The starting design is a largely helical minibinder of 75 residues, set against a bacterial lipopolysaccharide-assembly protein. Every structure and binding outcome described here is a computational prediction, and none is a measurement.

Target sequence: MKYMKRFLLICLFSFIAACGYQLEGGGYINKDVTRVAVKVLVNNTSETGADVIFTNALIREILQKTDTKVVDEATATAVIEGTIKSVTFAALSRASAESVIERGISATMDIQMVNKEGEEIWSAMNLSSTESYTTSQDTAADEGNKGTALEKIATRSAERIVSRMLSNF

Starting binder sequence: QEVSIIELMAMMTKDQLEYLKKHGKVPEKDLKDVGVTKEEFKKLDYNNPKDRKKFFALLMKLRKQFQKELYQKKQ

In silico complex, binder last:
């Protein structure tokens, strides 16, 4: 029993260390932005809901991967804003006649960060990302998969934005 | 069974809907603002695009409250 308790404690510390891998992405976006507001992204696409999905994904990534706090615009030292310029779908593969079809989803965005003086302090123009998703012959399930695909491409886009914001150290 | 606000925001929107239907305390004012009664909310089907659009509008209303809660708890 004595050795089993020590082994369990070592395993617990290993879990804590594994969860700590997010500290590699830690730090403030754009070097010194401690508090940021994220404006709702402008949706210039035909995909209803892309504004909420992409904005929420960006907020999540900032909170999970950085030390920057997401706050109201009035208390922020910088504001993130941007436009979702396109979301497009393309066939990737077709299985047999009764099997699910795969499609690709791509998104293109312009993103910028502006300080309290109105100066642009960071930007990424024409940032594009691609993901895949599984379709369904059931129309209701296929619409659900499309909604999930929007979440996937929004998450990928947010990862790329925040990674680039952190690299500005 | 109760998740943190951070864990909830990390979910895919389909899973957020199902969590909020079972456990969430969505303010009735926010439901009213998007044209959904409390009873209608429990019946929303993510696979129905009209229902999904109503839920997306609700998420937008809730976003500011979620940000406020995250900021206070992360400090």
């Amino acid at each position: 029993m004595k050795y089993m308790k020590r082994f369990l404690l070592i395993c617990l510390f290993s879990f804590i260390a594994a969860c700590g891998y997010q500290l590699e992405g830690g730090g403030y976006i754009n070097k010194d932005v401690t508090r940021v507001a994220v404006k709702v992204l402008v949706n210039n696409t035909s995909e209803t809901g892309a504004d909420v999905i992409f904005t929420n994904a960006l907020i999540r990534e900032i909170l999970q991967k950085t030390d920057t706090k997401v706050v109201d615009e009035a208390t922020a030292t910088a504001v993130i804003e941007g436009t979702i310029k396109s979301v497009t779908f393309a066939a990737l593969s077709r299985a047999s006649a009764e099997s699910v079809i795969e499609r690709g989803i791509s998104a293109t965005m312009d993103i910028q960060m502006v300080n309290k003086e109105g100066e642009e302090i960071w930007s990424a123009m024409n940032l594009s990302s691609t993901e895949s998703y599984t379709t369904s012959q059931d129309t209701a399930a296929d619409e659900g998969n499309k909604g999930t695909a929007l979440e996937k491409i929004a998450t990928r886009s947010a990862e790329r934005i925040v990674s680039r914001m952190l690299s500005n150290f | 069974q109760e998740v943190s606000i951070i864990e909830l925001m990390a979910m895919m929107t389909k899973d957020q809907l199902e969590y909020l239907k079972k456990h969430g305390k969505v303010p009735e004012k926010d439901l009213k603002d998007v044209g959904v009664t409390k009873e209608e909310f429990k019946k929303l089907d993510y696979n129905n695009p009209k229902d999904r659009k109503k839920f997306f509008a609700l998420l937008m209303k809730l976003r500011k409250q979620f940000q406020k809660e995250l900021y206070q708890k992360k400090q």

Most of the starting interface comes from the binder's long fifth helix. At one end, Pro49 and Arg52 meet target Glu143. In the middle, Phe56 and Met60 cover a nonpolar patch formed by target Val40, Gly49, Val52 and Ile53, and Arg63 hydrogen bonds to the backbone of target Val38. Farther along, Gln67, Leu70 and Tyr71 lie against target Ile59, Leu63, Lys69 and Val70. Outside this helix, binder Met9 engages target Arg60, while loop residues Met12, Tyr46 and Asn47 touch the target between Ala140 and Glu151.

Each variant is built on, and compared with, the best design so far, called the incumbent. Swaps always refer to binder residues.

## Variant 1: Ala10→Trp and Arg52→Asn

The predicted affinity class for Ala10→Trp with Arg52→Asn is severely compromised. Ala10, in the first helix, only grazes target Arg60 and Gln64, whereas Arg52 forms a salt bridge with target Glu143 and hydrogen bonds to its backbone. The variant cannot be placed reliably on the target. Short, neutral asparagine cannot keep the salt bridge, and tryptophan may be too bulky for its site, but the two effects are not separated. The starting design remains the incumbent.

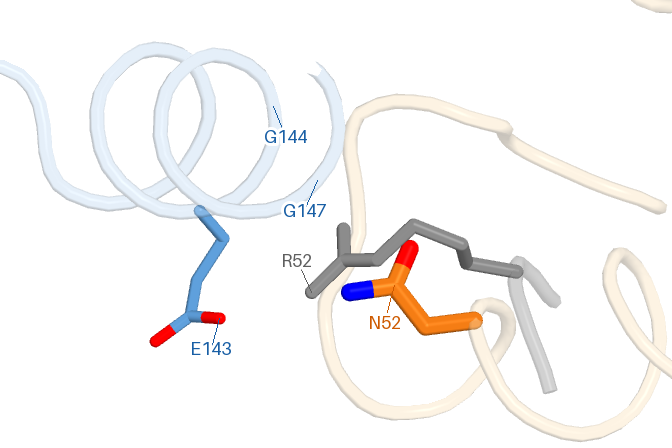
Arg52→Asn, overlaid on the earlier design's pose, with the old side chain in gray, the new one in orange, and target Glu143, Gly144 and Gly147 in blue. Throughout, dashed lines are the polar contacts of just the one model drawn; a bond that most other predictions lack is treated as absent in the text.

## Variant 2: Met11→Asn and Lys74→Leu

Consider Met11→Asn with Lys74→Leu: the pair greatly hurts predicted binding. Loop residue Met11 brushes target Arg60, and Lys74, near the end of the fifth helix, has no consistent partner. No dependable bound arrangement emerges after the swaps. Such sparse original contacts do not explain so large a loss, and neither swap is kept.

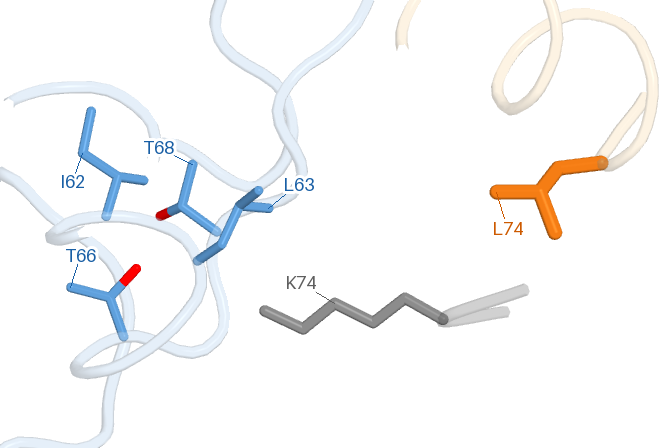
Lys74→Leu, superimposed on the earlier pose, with target Ile62, Leu63, Thr66 and Thr68.

## Variant 3: Lys74→Gln

The call for Lys74→Gln is that predicted binding is sharply down. The swap removes a positive charge while retaining a long polar side chain. Lysine holds no stable target contact here, yet the variant's position on the target becomes uncertain. The contacts offer no reason why the starting design responds so strongly, and it remains the incumbent.

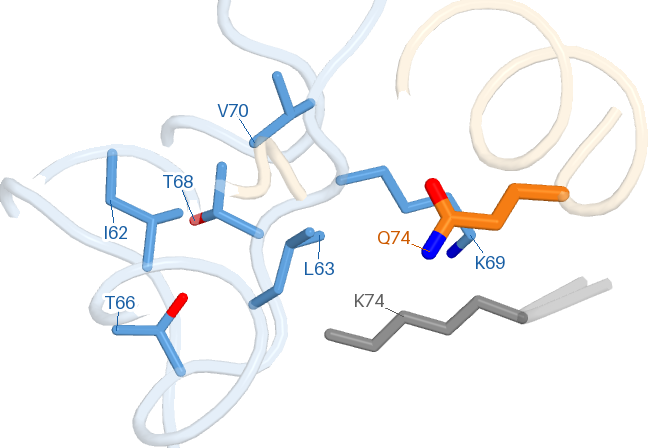
Lys74→Gln, overlaid on the earlier pose, with target Ile62, Leu63, Thr66, Thr68, Lys69 and Val70.

## Variant 4: Asn47→Ala

As for Asn47→Ala, the binder ends up with weaker predicted binding. Asn47 lies in the loop leading into the fifth helix and rests against target Ala140. With alanine, the complex has no well-defined geometry. Trimming away the amide may remove support at this edge of the interface or alter the loop's preferred shape. Asn47 is retained.

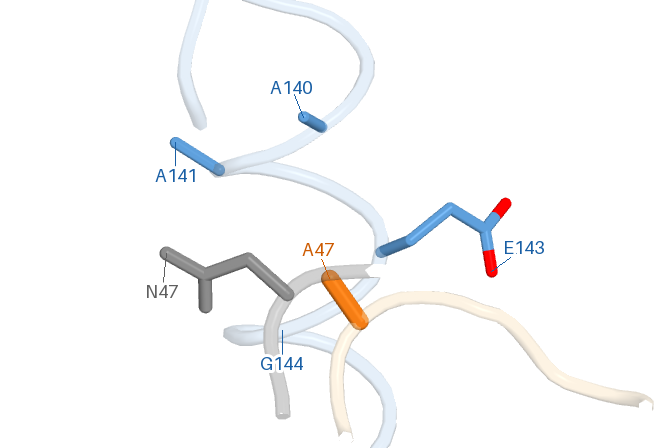
Asn47→Ala beside target Ala140, Ala141, Glu143 and Gly144.

## Variant 5: Tyr46→Val and Gln75→Tyr

Tyr46→Val and Gln75→Tyr, applied together, yield a binder predicted to be looser. Loop residue Tyr46 lies over target Gly144 and Gly147, while the terminal Gln75 has no lasting contact. The new side chains cannot be located with confidence. Glycines leave a flat helical surface that suits an aromatic ring, and valine may be too short to cover it, although the terminal swap could also contribute. Both are set aside.

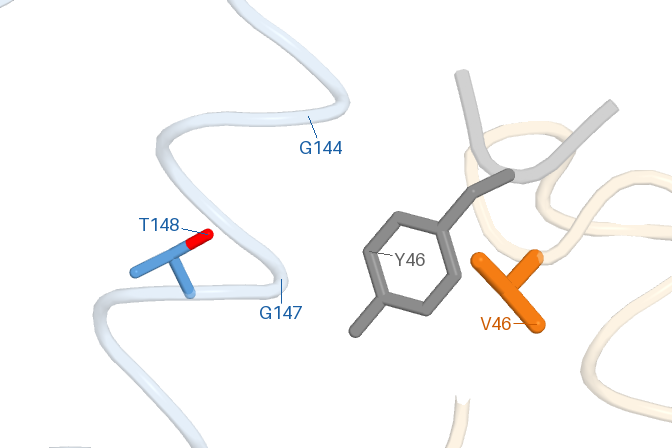
Tyr46→Val beside target Gly144, Gly147 and Thr148.

## Variant 6: Ile6→Ala and Lys53→Ala

The combined Ile6→Ala and Lys53→Ala change helps predicted binding. Ile6, in the first helix, skims target Gln64, and Lys53, in the fifth, leans on target Thr48. Neither alanine keeps a regular contact, and the gains appear elsewhere. Binder Met9 settles against target Ile59, the Met11 backbone hydrogen bonds to target Arg60, and Thr13 hydrogen bonds to target Asn56. Meanwhile, binder Arg52 loses its hydrogen bond to the backbone of target Glu143.

Smaller, helix-favoring side chains may let the first helix and the residues after it seat more closely, though neither swap can be credited alone. Both are carried forward in the new incumbent.

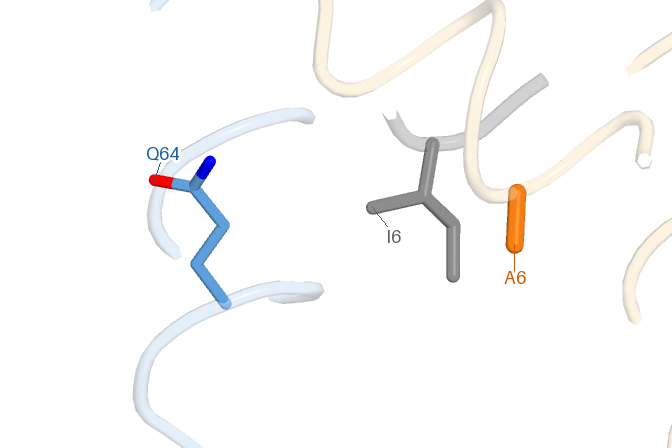
Ile6→Ala beside target Gln64.

## Variant 7: Phe56→Tyr

For Phe56→Tyr, predicted affinity is heavily compromised. Phe56 projects from the fifth helix onto target Gly49, Val52 and Ile53, and the tyrosine variant finds no convincing placement. The added hydroxyl needs room and access to water or a polar partner, which this particular incumbent may not provide. That reading is tentative without a bound structure to inspect. The incumbent is unchanged.

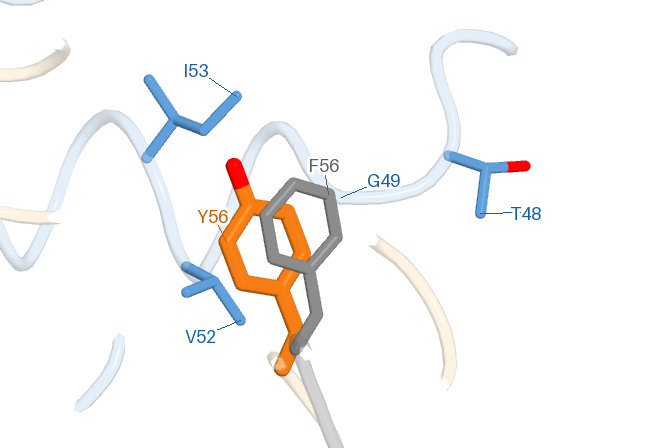
Phe56→Tyr, superimposed on the earlier pose, with target Thr48, Gly49, Val52 and Ile53.

## Variant 8: Asn47→Asp and Arg63→Glu

Next, consider Asn47→Asp with Arg63→Glu, which badly hurts modelled binding. In the incumbent, Asn47 touches target Gly144, while Arg63 lies along target Ile59 and hydrogen bonds to the backbone of target Val38. The variant's binding mode is unresolved. Glutamate cannot replace arginine as a donor to a backbone carbonyl, and aspartate would bring negative charge near target Glu143. Either could account for the loss, and neither is adopted.

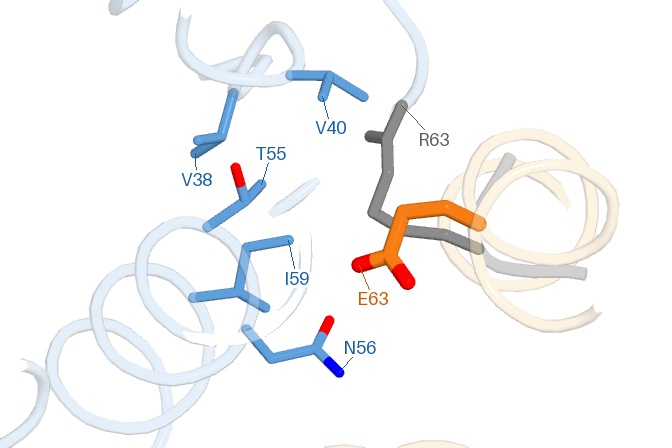
Arg63→Glu with target Val38, Val40, Thr55, Asn56 and Ile59.

## Variant 9: Pro49→His

For Pro49→His, the call is a steep fall in predicted binding. Pro49 sits at the beginning of the fifth helix, against target Glu143, and no trustworthy complex is obtained with histidine. Proline's compact ring and restricted backbone may set the start of the helix in a way that a larger, more flexible residue cannot. Pro49 stays.

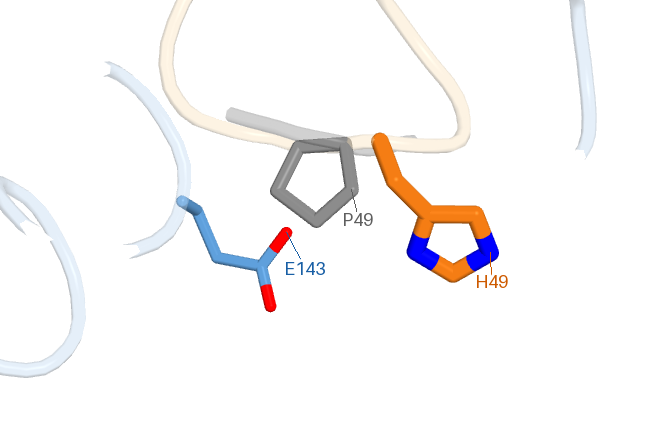
Pro49→His, overlaid on the earlier pose, with target Glu143.

## Variant 10: Met9→Ala

With Met9→Ala, the design is expected to end up binding far worse. The incumbent's Met9 reaches from the first helix to target Ile59, whereas the alanine variant has no settled position on the target. A methyl group probably cannot span the same distance, suggesting that nonpolar reach matters here. Methionine is retained.

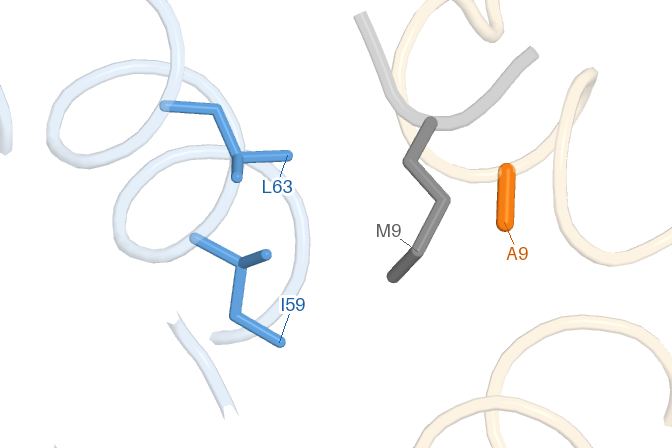
Met9→Ala, superimposed on the earlier pose, with target Ile59 and Leu63.

## Variant 11: Met60→Ala and Tyr71→Leu

Applying Met60→Ala and Tyr71→Leu yields a much looser binder in the prediction. Both sites belong to the fifth helix: Met60 covers target Val40, Asp51 and Val52, and Tyr71 now lies against target Arg35, Val71 and Thr75. Contacts for the replacements cannot be assigned reliably. Alanine would plausibly leave a gap in the central patch, and leucine lacks tyrosine's broad face, but their shares of the loss are unknown. The incumbent stands.

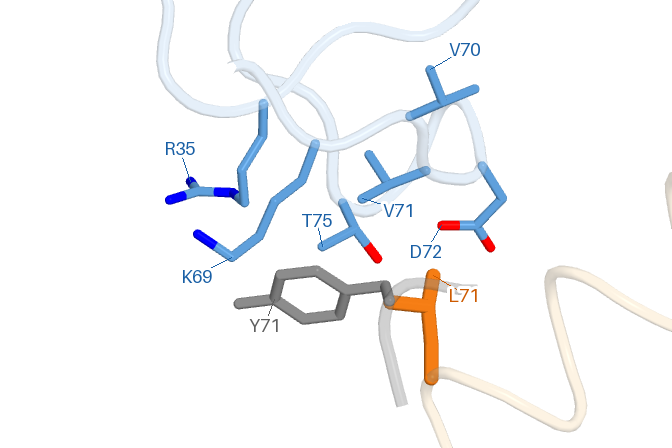
Tyr71→Leu, overlaid on the earlier pose, with target Arg35, Lys69, Val70, Val71, Asp72 and Thr75.

## Variant 12: Ala10→Asn and Phe56→Ile

The Ala10→Asn and Phe56→Ile change strongly hurts computed binding. Ala10 touches target Gln64, and asparagine extends this contact to target Arg60. Ile56 meets target Gly49, Val52 and Ile53, just as phenylalanine does. Elsewhere, the hydrogen bond from binder Thr13 to target Asn56 disappears.

Touching the same residues need not mean fitting them equally well. Branched isoleucine may cover the patch less effectively than a flat ring, or asparagine may shed water without gaining a hydrogen bond in return. Neither swap is kept.

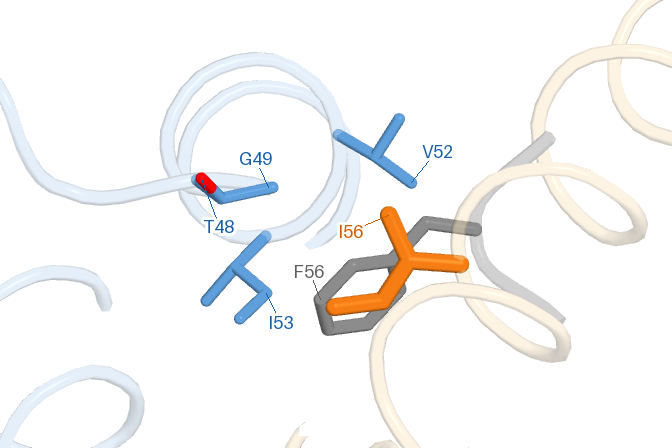
Phe56→Ile with target Thr48, Gly49, Val52 and Ile53.

## Variant 13: Ala10→Val

The predicted affinity class for Ala10→Val is improved. Where alanine rests only on target Gln64, valine also reaches target Arg60 and Leu63 on the same helix. A modest increase in nonpolar bulk appears to fill the space beside the leucine and the aliphatic portions of its polar neighbors. Because the swap is made alone, the gain can be assigned to it. Val10 joins Ala6 and Ala53 in the new incumbent.

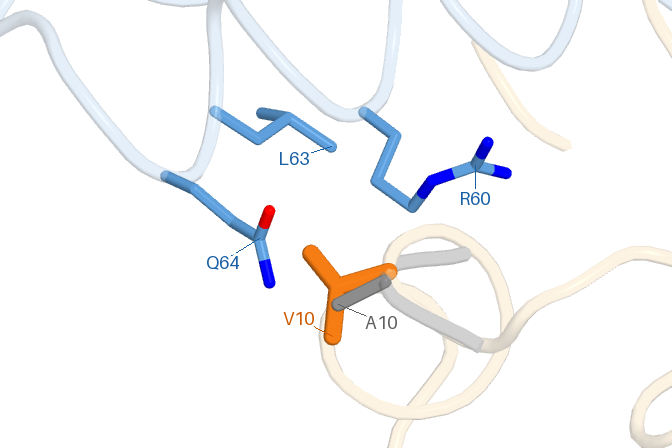
Ala10→Val with target Arg60, Leu63 and Gln64.

## Variant 14: Arg63→Asn and Gln67→Glu

Turning to Arg63→Asn with Gln67→Glu, the pair hurts predicted binding by a wide margin. Arg63 hydrogen bonds to the backbone of target Val38 and lies against target Ile59, whereas the shorter Asn63 hydrogen bonds to target Asn56. One helical turn away, Glu67 keeps glutamine's contact with target Val70. Binder Thr13 and Gln16 lose their hydrogen bonds to target Asn56, and Tyr71 leaves target Thr75, although Tyr46 gains contact with target Gly147.

The new asparagine may compete with existing partners for target Asn56, and the shift toward negative charge could add a separate cost. Both swaps are dropped.

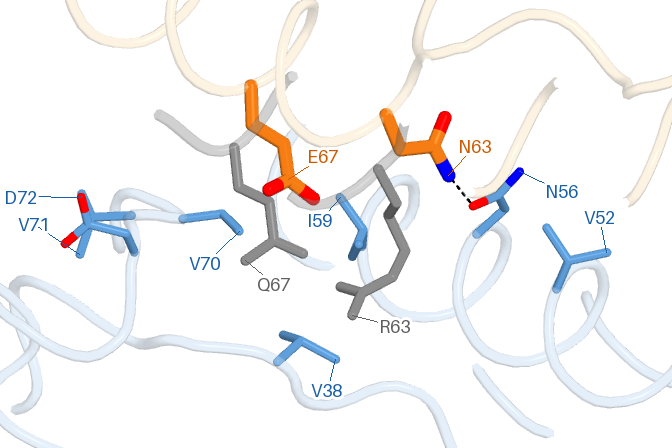
Gln67→Glu and Arg63→Asn with target Val38, Val52, Asn56, Ile59, Val70, Val71 and Asp72.

## Variant 15: Met9→Val and Tyr46→Lys

The call for Met9→Val with Tyr46→Lys is that modelled binding is far down. In this incumbent, Met9 makes only glancing contact with target Ile59, Arg60 and Leu63, as does Tyr46 with target Ile53 and Glu151. The variant adopts no clear orientation on the target. The loss echoes earlier variants that shorten Met9 or remove the Tyr46 ring, but these light contacts do not explain its size. Both original residues stay.

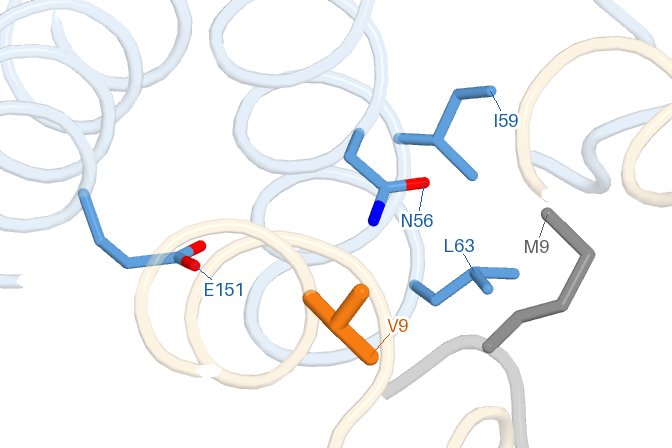
Met9→Val, superimposed on the earlier pose, with target Asn56, Ile59, Leu63 and Glu151.

## Variant 16: Met11→Tyr and Phe56→Asp

As for Met11→Tyr with Phe56→Asp, the binder ends up with much poorer predicted binding. Met11 engages target Arg60 through its backbone, while Phe56 covers target Gly49, Val52 and Ile53. No credible placement remains after the swaps. Tyrosine could in principle preserve a backbone hydrogen bond, so a charged aspartate on the nonpolar patch is the likelier cause, though it is not tested alone. The incumbent is retained.

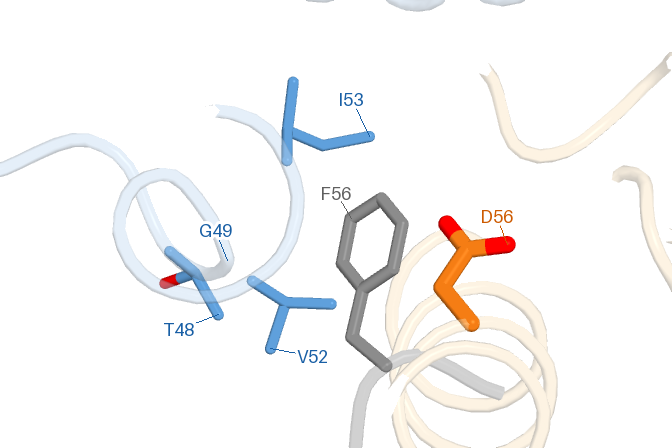
Phe56→Asp, overlaid on the earlier pose, with target Thr48, Gly49, Val52 and Ile53.

## Variant 17: Met11→Glu and Pro49→Lys

Met11→Glu and Pro49→Lys, applied to the incumbent, yield a binder expected to be far looser. The Met11 backbone bonds to target Arg60 and Pro49 abuts target Glu143, so each swap would put a charge near its opposite. Nevertheless, the modelled complex is too uncertain to support either pairing. Exposed charge pairs often contribute little, and might not repay the loss of proline at the helix start or of methionine in the loop. Neither swap is carried forward.

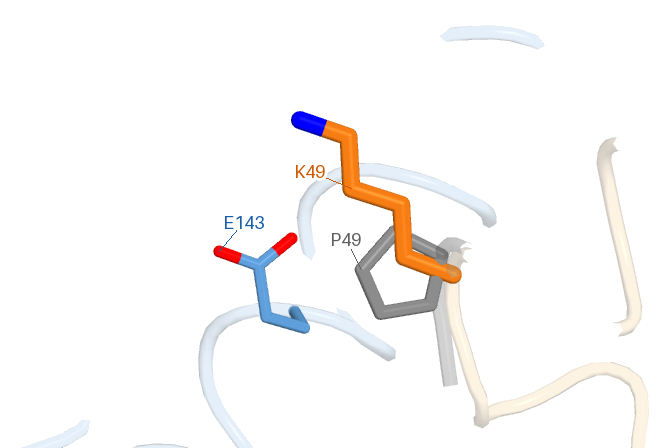
Pro49→Lys, superimposed on the earlier pose, with target Glu143.

## Variant 18: Phe56→Tyr and Lys74→Gln

The joint Phe56→Tyr and Lys74→Gln change greatly helps predicted binding. Tyr56 preserves the ring's contacts with target Gly49, Val52 and Ile53 and extends to target Thr48. Where lysine has no persistent partner, Gln74 rests against target Lys69 and hydrogen bonds to the backbone of target Val70. In exchange, binder Thr13 and Gln16 give up their hydrogen bonds to target Asn56, and Arg63 parts from target Ile59.

Each swap alone is strongly unfavorable on an earlier design, in variants 3 and 7. Together, and with Ala6, Val10 and Ala53 all present, they may permit a slightly different seating that accommodates both hydroxyl and amide. Whether they depend on each other or on that background is not established. Both are kept.

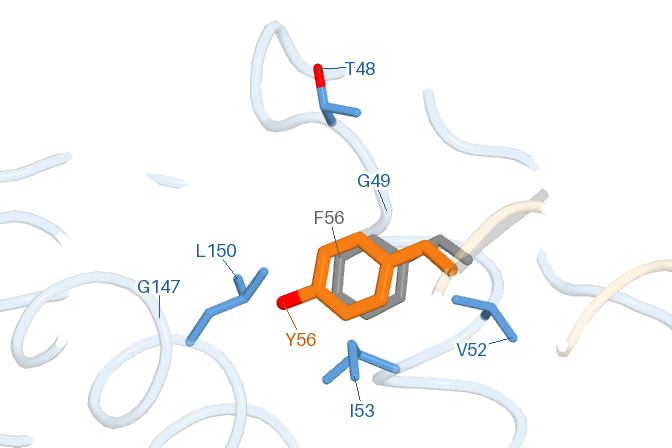
Phe56→Tyr with target Thr48, Gly49, Val52, Ile53, Gly147 and Leu150.

## Final design and target preferences

Variant 18 is the best design overall, with predicted binding far better than that of the start. It carries Ile6→Ala, Ala10→Val, Lys53→Ala, Phe56→Tyr and Lys74→Gln, and its interface is modelled with confidence.

Final binder sequence: QEVSIAELMVMMTKDQLEYLKKHGKVPEKDLKDVGVTKEEFKKLDYNNPKDRAKFYALLMKLRKQFQKELYQKQQ

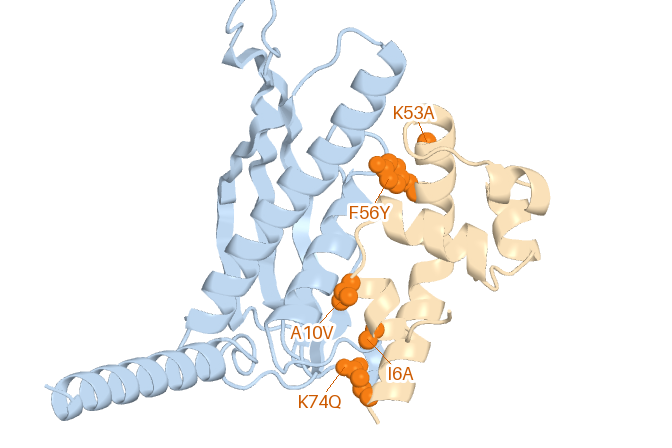
The whole final complex, with the target in pale blue, the binder in pale orange, and side chains that differ from the start as orange spheres.

The predictions favor a long binder helix with a nonpolar center: an aromatic ring at position 56 over target Gly49, Val52 and Ile53, and methionine at 60 against target Val40 and Val52. Arginine at 63, which finally rests on target Val40, is preferred, although its replacements are tested only in pairs. At one end of the helix, Pro49 and a positively charged Arg52 engage target Glu143, with Asn47 beside target Gly144. At the other, Leu70 and Tyr71 supply nonpolar surface, and the Gln74 amide bonds to the target backbone. Tyr56 and Gln74 are favored only as a pair in the final background.

Away from this helix, the predictions favor a compact hydrophobic valine at binder position 10 and a long methionine at 9, even though the latter is not a main contact in the final complex. The adjoining segment, Met11 to Thr13, hydrogen bonds to target Arg60 and Glu151, and alanines at binder positions 6 and 53 are beneficial together. The predictions argue against replacing Pro49 or trimming Met9 or Asn47. On the less direct evidence of paired swaps, they also disfavor removing the rings at binder positions 46, 56 and 71, shrinking Met60, replacing Met11, and making Arg52 neutral or Arg63 neutral or acidic.